The target was an ASCH domain-containing protein from Tupanvirus, possibly a single domain of it, and the binder was a nanobody (VHH).

Target sequence: MKIWEKSIQNPSETPWADWIICGKKIWEGRLYRDDWTNVRVGDIIIFKYDNNNKNFKVVVTDLKYFIDFGEAFNTLGMGLVPVEGISVEDVVTFYKKYYSEADTIKYGVVAVGVKLL

Starting nanobody: QVQLVESGGGLVQAGGSLRLSCAASRSVSGILIMGWYRQAPGKQRELVADIITEDYTDYADSVKGRFTIARDNAKNTAYLQMNSLKPEDTAVYYCNAFRLLRRLEKLWGQGTQVTVSS

Predicted starting complex, target first:
Amino acid sequence: MKIWEKSIQNPSETPWADWIICGKKIWEGRLYRDDWTNVRVGDIIIFKYDNNNKNFKVVVTDLKYFIDFGEAFNTLGMGLVPVEGISVEDVVTFYKKYYSEADTIKYGVVAVGVKLL
Amino acid sequence: QVQLVESGGGLVQAGGSLRLSCAASRSVSGILIMGWYRQAPGKQRELVADIITEDYTDYADSVKGRFTIARDNAKNTAYLQMNSLKPEDTAVYYCNAFRLLRRLEKLWGQGTQVTVSS
Repeated sequence: MKIWEKSIQNPSETPWADWIICGKKIWEGRLYRDDWTNVRVGDIIIFKYDNNNKNFKVVVTDLKYFIDFGEAFNTLGMGLVPVEGISVEDVVTFYKKYYSEADTIKYGVVAVGVKLL
Repeated sequence: QVQLVESGGGLVQAGGSLRLSCAASRSVSGILIMGWYRQAPGKQRELVADIITEDYTDYADSVKGRFTIARDNAKNTAYLQMNSLKPEDTAVYYCNAFRLLRRLEKLWGQGTQVTVSS
């Protein structure tokens, strides 16, 4: 078992951290690069947000791999992005704010199954 | 079936100390995190402290500096050292653990009463 410390965003319109804390979001999507290539089921992630003033802890319950966030959303749906009626095109555009298309092609996506501790 | 069993609660005067213990009813593997919650009458249950390892502990602001959580992984036992107790600490204290084998299980103890008199 390893313990990871990672940042997560929680903007008011897309409160990623709050969605995990309340149980609506059960998949965390990241590029399959750096530390994310070493995360294993059973590991603990301490997520920090609000300029590191807040945190919560999750256990990794599953790992799924995708070519991009469009494929991930088509498979995982509201468990990845808990927004009723959102289109896959909007999801892909949203993730482009964080990850370039070039990096997404290069690394692919890991969806990390999480449960709040 | 695994159960958590708390001990060490009781009545103590303000400024005093108590040490709570929480042990699993049998030897188990897969305990990720152990912690203590408390609930006063008419209030919601709140996290007091939790521990993954000695390097990863967390505390409620109201108990920081007064309470210390520890864990003995070999015995699947958690301890809560409560110093400088205040009447506001009066509550039922519940041990909690998360266990992962094939699925995540949340375990609770039955609770132990802590009463701090002024």

The site lay mostly on the target's strands, where hydrophobic Ile3, Ile44, Ile46 and Val59 mixed with charged Glu5, Lys57 and Lys115, and it extended to Leu117 in a loop. Numbering runs sequentially along each chain and follows no antibody scheme. All structures and outcomes here were computed rather than measured, so real binding may differ.

## Variant 1: L32Y, Y56R

In the starting nanobody, Leu32 of CDR1 rested on target Val59, and Tyr56 of CDR2 lay against target Ile3, Glu5 and Ile46. With L32Y and Y56R, the nanobody was predicted to bind far worse. No reliable pose emerged to show new contacts. Arginine might have paired with target Glu5, but the loss of one ring or the bulk of the other may have mattered more.

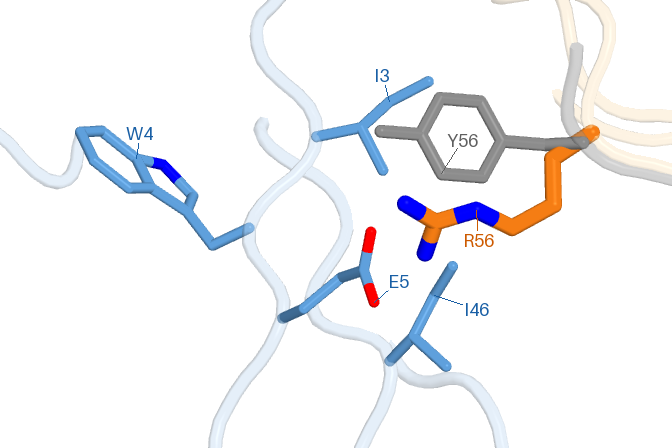
Y56R laid onto the earlier pose, with the old side chain gray, the new one orange, and target Ile3, Trp4, Glu5 and Ile46 blue. Each close-up shows one of several predicted models, with close polar atoms joined by dashes; the text follows the consensus of the predictions, so the two can differ.

## Variant 2: I33R, Y56H

I33R replaced a CDR1 isoleucine touching target Leu117, while Y56H shrank the ring over target Ile3, Glu5 and Ile46. Predicted binding was far worse than at the start, and the complex was uncertain. Both changes brought more polar groups to hydrophobic contacts, a plausible cost.

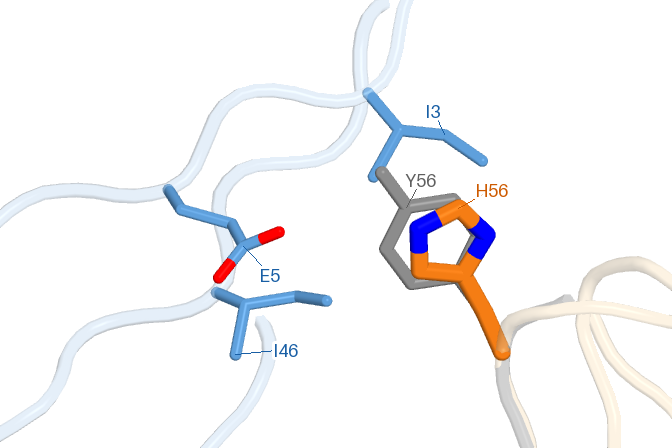
Y56H overlaid on the earlier pose, beside target Ile3, Glu5 and Ile46.

## Variant 3: Y56N, D58L, F98I

These changes removed the binder's Tyr56 ring, its Asp58 salt bridge to target Lys57, and the CDR3 ring of Phe98 on target Leu117. The variant was predicted to bind far worse than the start. It could not be placed with confidence, and any of the losses could have been responsible.

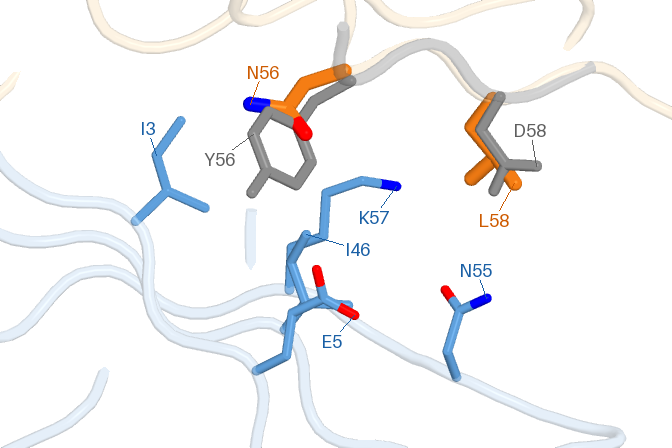
Y56N and D58L on the earlier pose, with target Ile3, Glu5, Ile46 and Lys57.

## Variant 4: F98Y, L100P

Both changes fell in CDR3, where Phe98 met target Leu117 and Leu100 grazed target Gly42 and Val59. This pair too was predicted to bind far worse, leaving the start as the best design so far. The pose was unresolved. Proline may have distorted the loop, or the added hydroxyl may have fitted poorly.

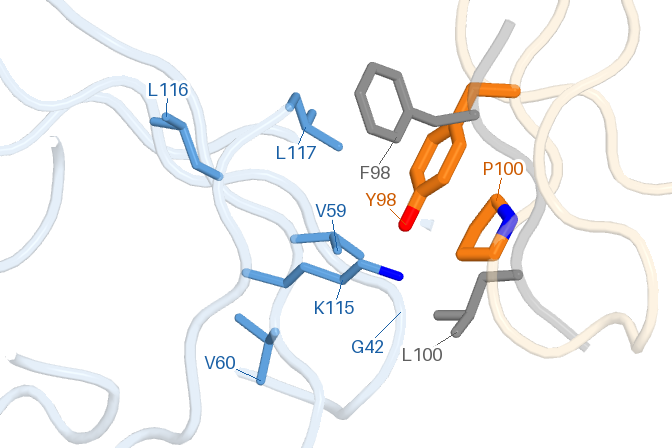
F98Y and L100P near target Gly42, Val59 and Leu117.

## Variant 5: S29D, L100Y

S29D altered a CDR1 serine with no stable target contact, and L100Y enlarged the leucine that skimmed target Gly42 and Val59. The variant was predicted to bind better, and both changes were carried forward.

Binder Tyr100 spread across target Val41, Gly42, Val59 and Thr61, while the unchanged Leu32 gained contacts with target Ile44 and Leu117. Glycine leaves room for a flat ring to approach the backbone, so tyrosine probably covered surface that leucine could hardly reach. Binder Asp29 found no lasting partner, though its contribution was not tested separately.

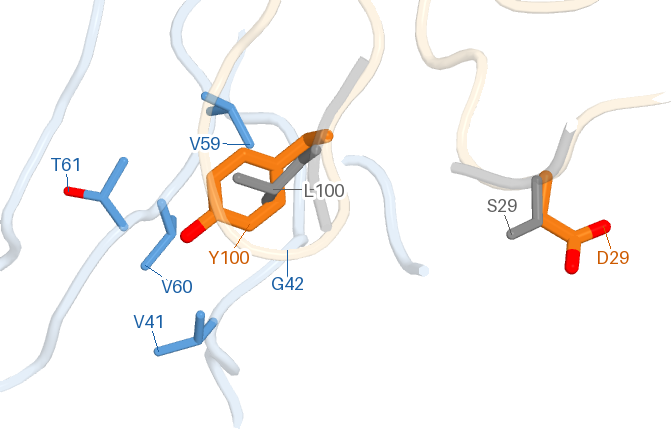
L100Y and S29D, with target Val41, Gly42, Val59 and Thr61.

## Variant 6: L32I, I33L, L101T

In the best design so far, Leu32 touched target Ile44, Val59 and Leu117, Ile33 now leaned on target Lys57, and CDR3 Leu101 had no steady contact. Making L32I, I33L and L101T gave better predicted binding, and all three were kept.

Binder Ile32 held the earlier contacts and added target Met1, Leu33 met target Leu117, and Thr101 stayed unengaged. Leucine and isoleucine differ in branching, so a closer hydrophobic fit in CDR1 was a reasonable explanation, although no change was isolated.

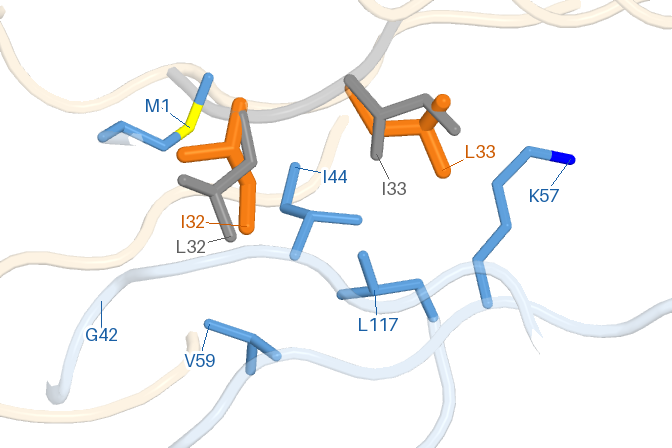
L32I and I33L among target Met1, Ile44, Lys57, Val59 and Leu117.

## Variant 7: L33M, Y56D

L33M lengthened the side chain on target Leu117, and Y56D put an acid in place of the ring on target Ile3, Glu5 and Ile46. This variant was predicted to bind worse than variant 6. Binder Met33 still reached target Leu117. Asp56 kept target Ile3 but lost Ile46 and sat near the negative Glu5, suggesting both poorer packing and charge repulsion.

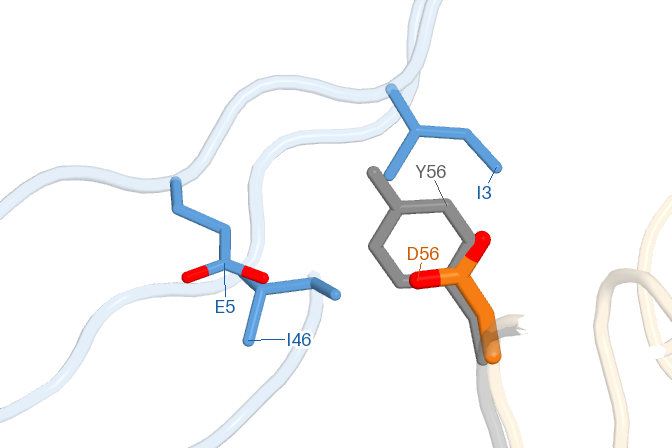
Y56D beside target Ile3, Glu5 and Ile46.

## Variant 8: I32L, Y100L

These changes restored two starting leucines, replacing Ile32 on target Met1, Ile44, Val59 and Leu117, and Tyr100 on the patch around target Gly42. Binding was predicted to be worse. Binder Leu32 retained only target Val59, and Leu100 again just brushed the surface. This supported the idea that these positions had contributed to the earlier gains.

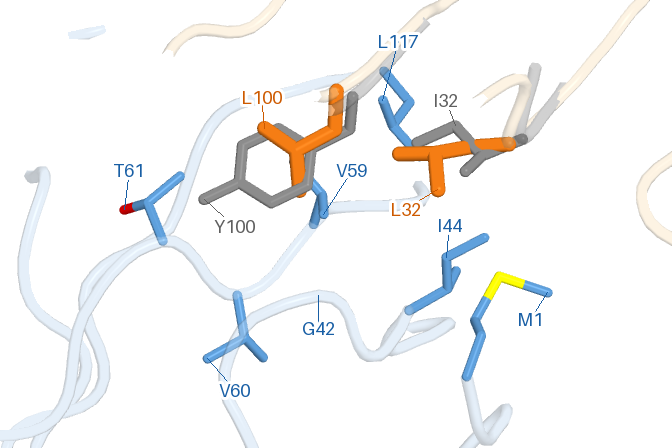
I32L and Y100L, with target Met1, Gly42, Ile44, Val59 and Leu117.

## Variant 9: D50S, I52V

In CDR2, D50S removed an acid paired with target Lys57, and I52V trimmed a residue nestled against target Ile3, Ile44 and Lys57. The result was predicted to bind far worse. Binder Val52 kept the same neighbours and Tyr56 gained a hydrogen bond to target Glu5, but Ser50 made no persistent contact. The lost salt bridge seemed the likeliest cause, though valine may also have fitted more loosely.

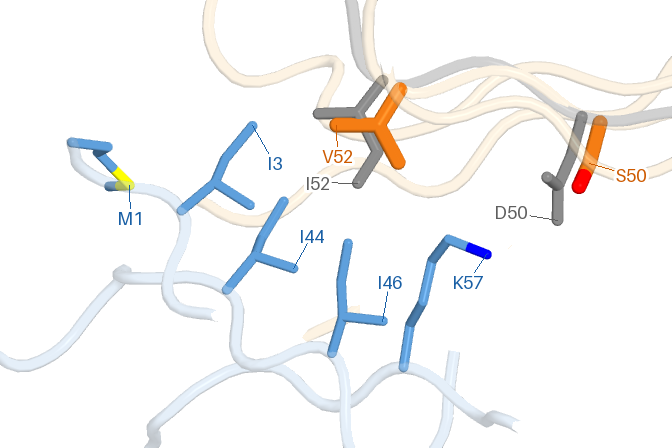
I52V and D50S near target Ile3, Ile44 and Lys57.

## Variant 10: Y56I, D58F, L104F

Y56I and D58F replaced the CDR2 tyrosine and the other acid on target Lys57. L104F enlarged a CDR3 leucine lying against target Val59, Lys115 and Leu117. Together they were predicted to make binding far worse. With no dependable pose, lost ring contacts, lost charge pairing and crowding all remained possible causes.

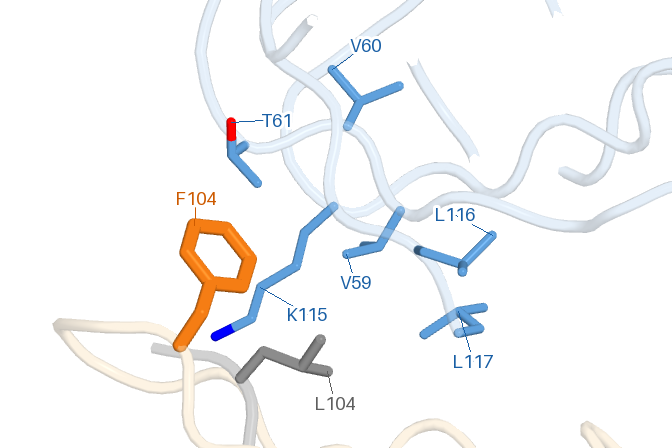
L104F beside target Val59, Lys115 and Leu117.

## Variant 11: I32F, T53M, Y56I

I32F added bulk against target Met1, Ile44, Val59 and Leu117. In CDR2, T53M extended a residue that scarcely reached target Ile3, and Y56I again removed the ring. The variant was predicted to bind far worse, with no trustworthy placement. Phenylalanine may have been too large, but Y56I, shared with variant 10, could equally have been responsible.

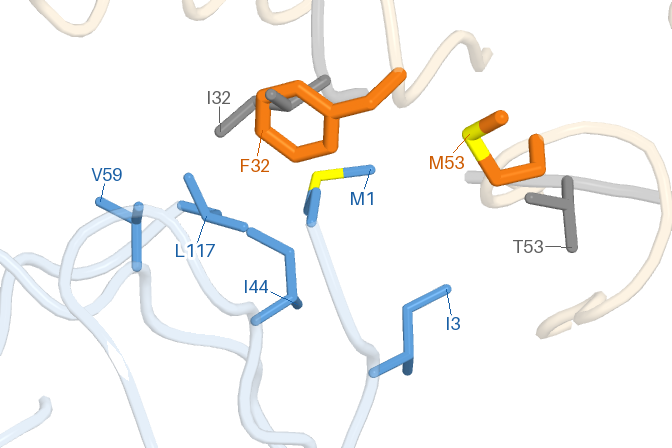
I32F and T53M, with target Met1, Ile3, Ile44, Val59 and Leu117.

## Variant 12: D58R, F98Y

D58R reversed a charge paired with target Lys57, and F98Y added a hydroxyl to the ring on target Leu117. Predicted binding was far worse than for the best design so far. The geometry was uncertain, but repulsion between arginine and lysine was plausible. F98Y, also present in variant 4, may have added its own cost.

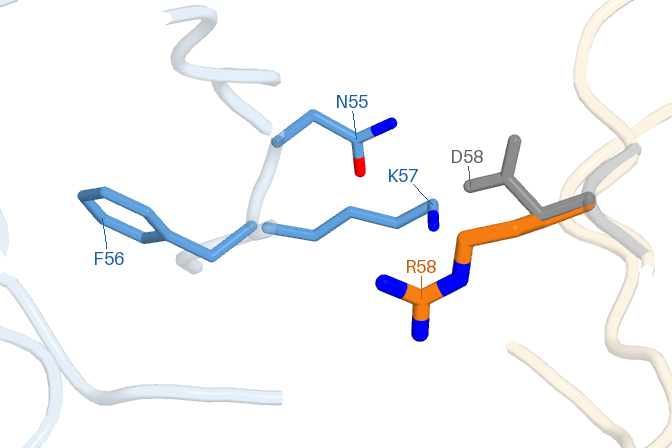
D58R laid onto the earlier pose, near target Asn55, Phe56 and Lys57.

## Variant 13: Y56Q, F98L, Y100F

Three binder rings changed: Tyr56 over target Ile3, Glu5 and Ile46, Phe98 on target Leu117, and Tyr100 around target Gly42. This combination was predicted to bind far worse and gave no clear pose. Losing two rings seemed more disruptive than losing a hydroxyl, though the effects could not be separated.

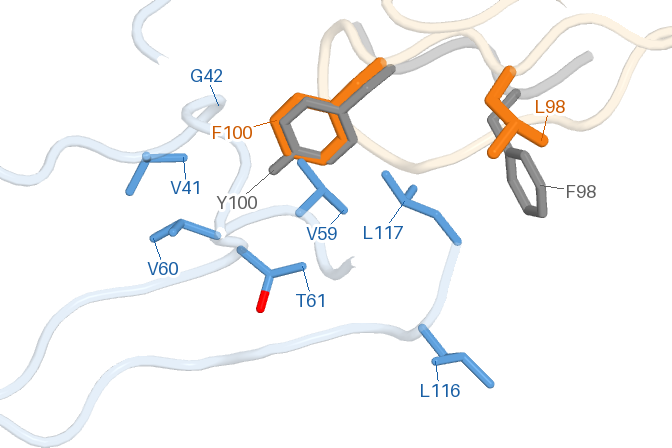
Y100F and F98L near target Val41, Gly42, Val59, Thr61 and Leu117.

## Variant 14: Y56F, Y100D

Y56F took the hydroxyl off the CDR2 tyrosine, while Y100D replaced the ring covering target Val41, Gly42, Val59 and Thr61. The variant was predicted to bind far worse. Binder Phe56 preserved the contacts with target Ile3, Glu5 and Ile46. Asp100 only grazed target Val59, and binder Ile32 lost its hold on that residue. This pointed toward the short acid as a poor match for a largely nonpolar patch.

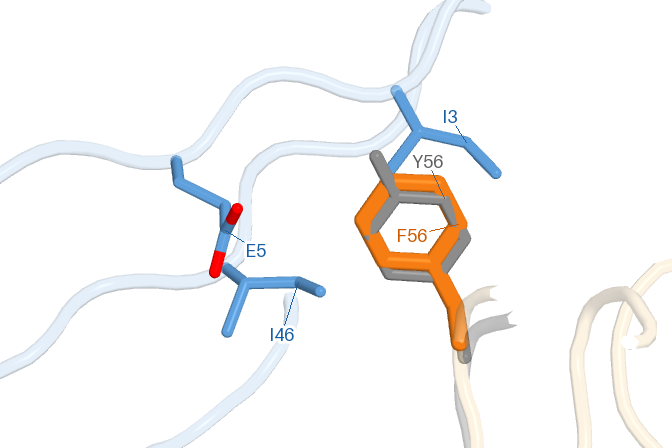
Y56F against target Ile3, Glu5 and Ile46.

## Variant 15: R103V, K106E

R103V and K106E replaced two basic CDR3 residues, neither in steady contact with the target. The variant was predicted to bind better than variant 6 and became the best design so far. Neither new residue engaged the target consistently, so contacts did not explain the gain. Reduced positive charge or a shift in loop shape might have helped.

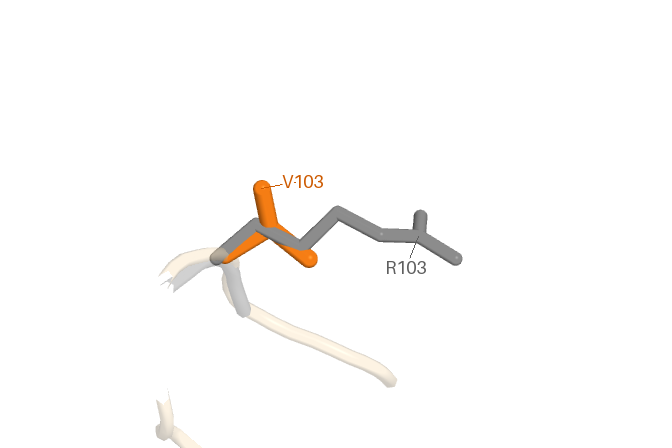
R103V, with no target residue near enough to draw.

## Variant 16: I52T, Y56H

I52T and Y56H made CDR2 more polar where Ile52 met target Ile3, Ile44 and Lys57, and Tyr56 met target Ile3, Glu5 and Ile46. Against variant 15, predicted binding was far worse. Binder Thr52 kept only target Ile3, and His56 only target Ile46. Binder Glu54 newly touched target Ile3, but apparently could not offset the lost hydrophobic packing.

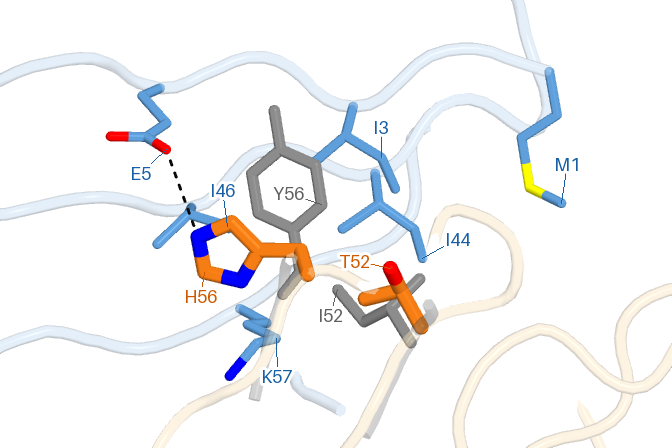
I52T and Y56H, with target Ile3, Glu5, Ile44, Ile46 and Lys57.

## Variant 17: I52F, D58N

I52F enlarged the residue against target Ile3, Ile44 and Lys57, and D58N neutralized a partner of that lysine. The variant was predicted to bind far worse and had no convincing pose. Crowding, a lost salt bridge or both could have been the reason.

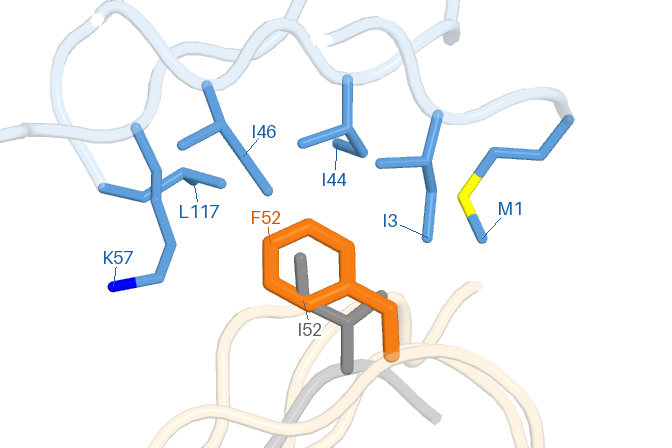
I52F among target Ile3, Ile44, Ile46 and Lys57.

## The final design and what the predictions favored

Variant 15 was the best overall and was predicted to bind far better than the start, with a confidently modelled interface. It carried S29D, L32I, I33L, L100Y, L101T, R103V and K106E.

Final sequence: QVQLVESGGGLVQAGGSLRLSCAASRSVDGIILMGWYRQAPGKQRELVADIITEDYTDYADSVKGRFTIARDNAKNTAYLQMNSLKPEDTAVYYCNAFRYTRVLEELWGQGTQVTVSS

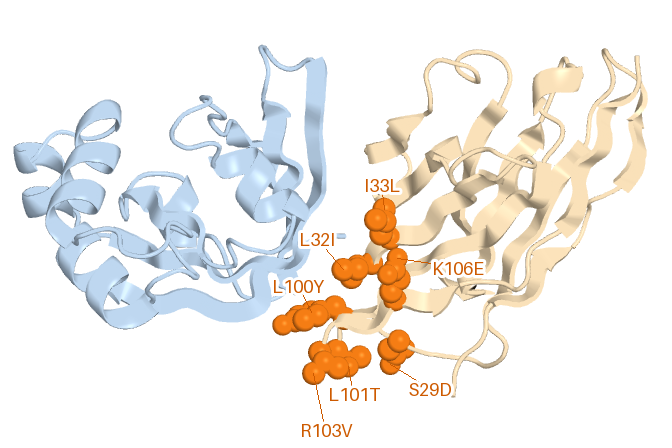
The final complex, with the target pale blue, the binder pale orange and side chains that differ from the start as orange spheres.

The predictions favored close hydrophobic coverage of the target's strands, with binder acids Asp50 and Asp58 pairing with target Lys57. In CDR2, they favored a medium-sized aliphatic Ile52 on target Ile3 and Ile44, and an aromatic Tyr56 across target Ile3, Glu5 and Ile46. Binder Ile32, Leu33, Phe98 and Leu104 supplied nonpolar side chains around target Val59 and Leu117, while the broad ring of Tyr100 extended the interface over target Gly42 and Thr61.

The predictions disfavored variants that removed either acid, put small or charged residues at binder positions 56 or 100, made positions 33, 52 or 98 markedly more polar, or placed rings at 32, 52 or 104. Every variant combined changes, so these preferences for individual positions remained inferences.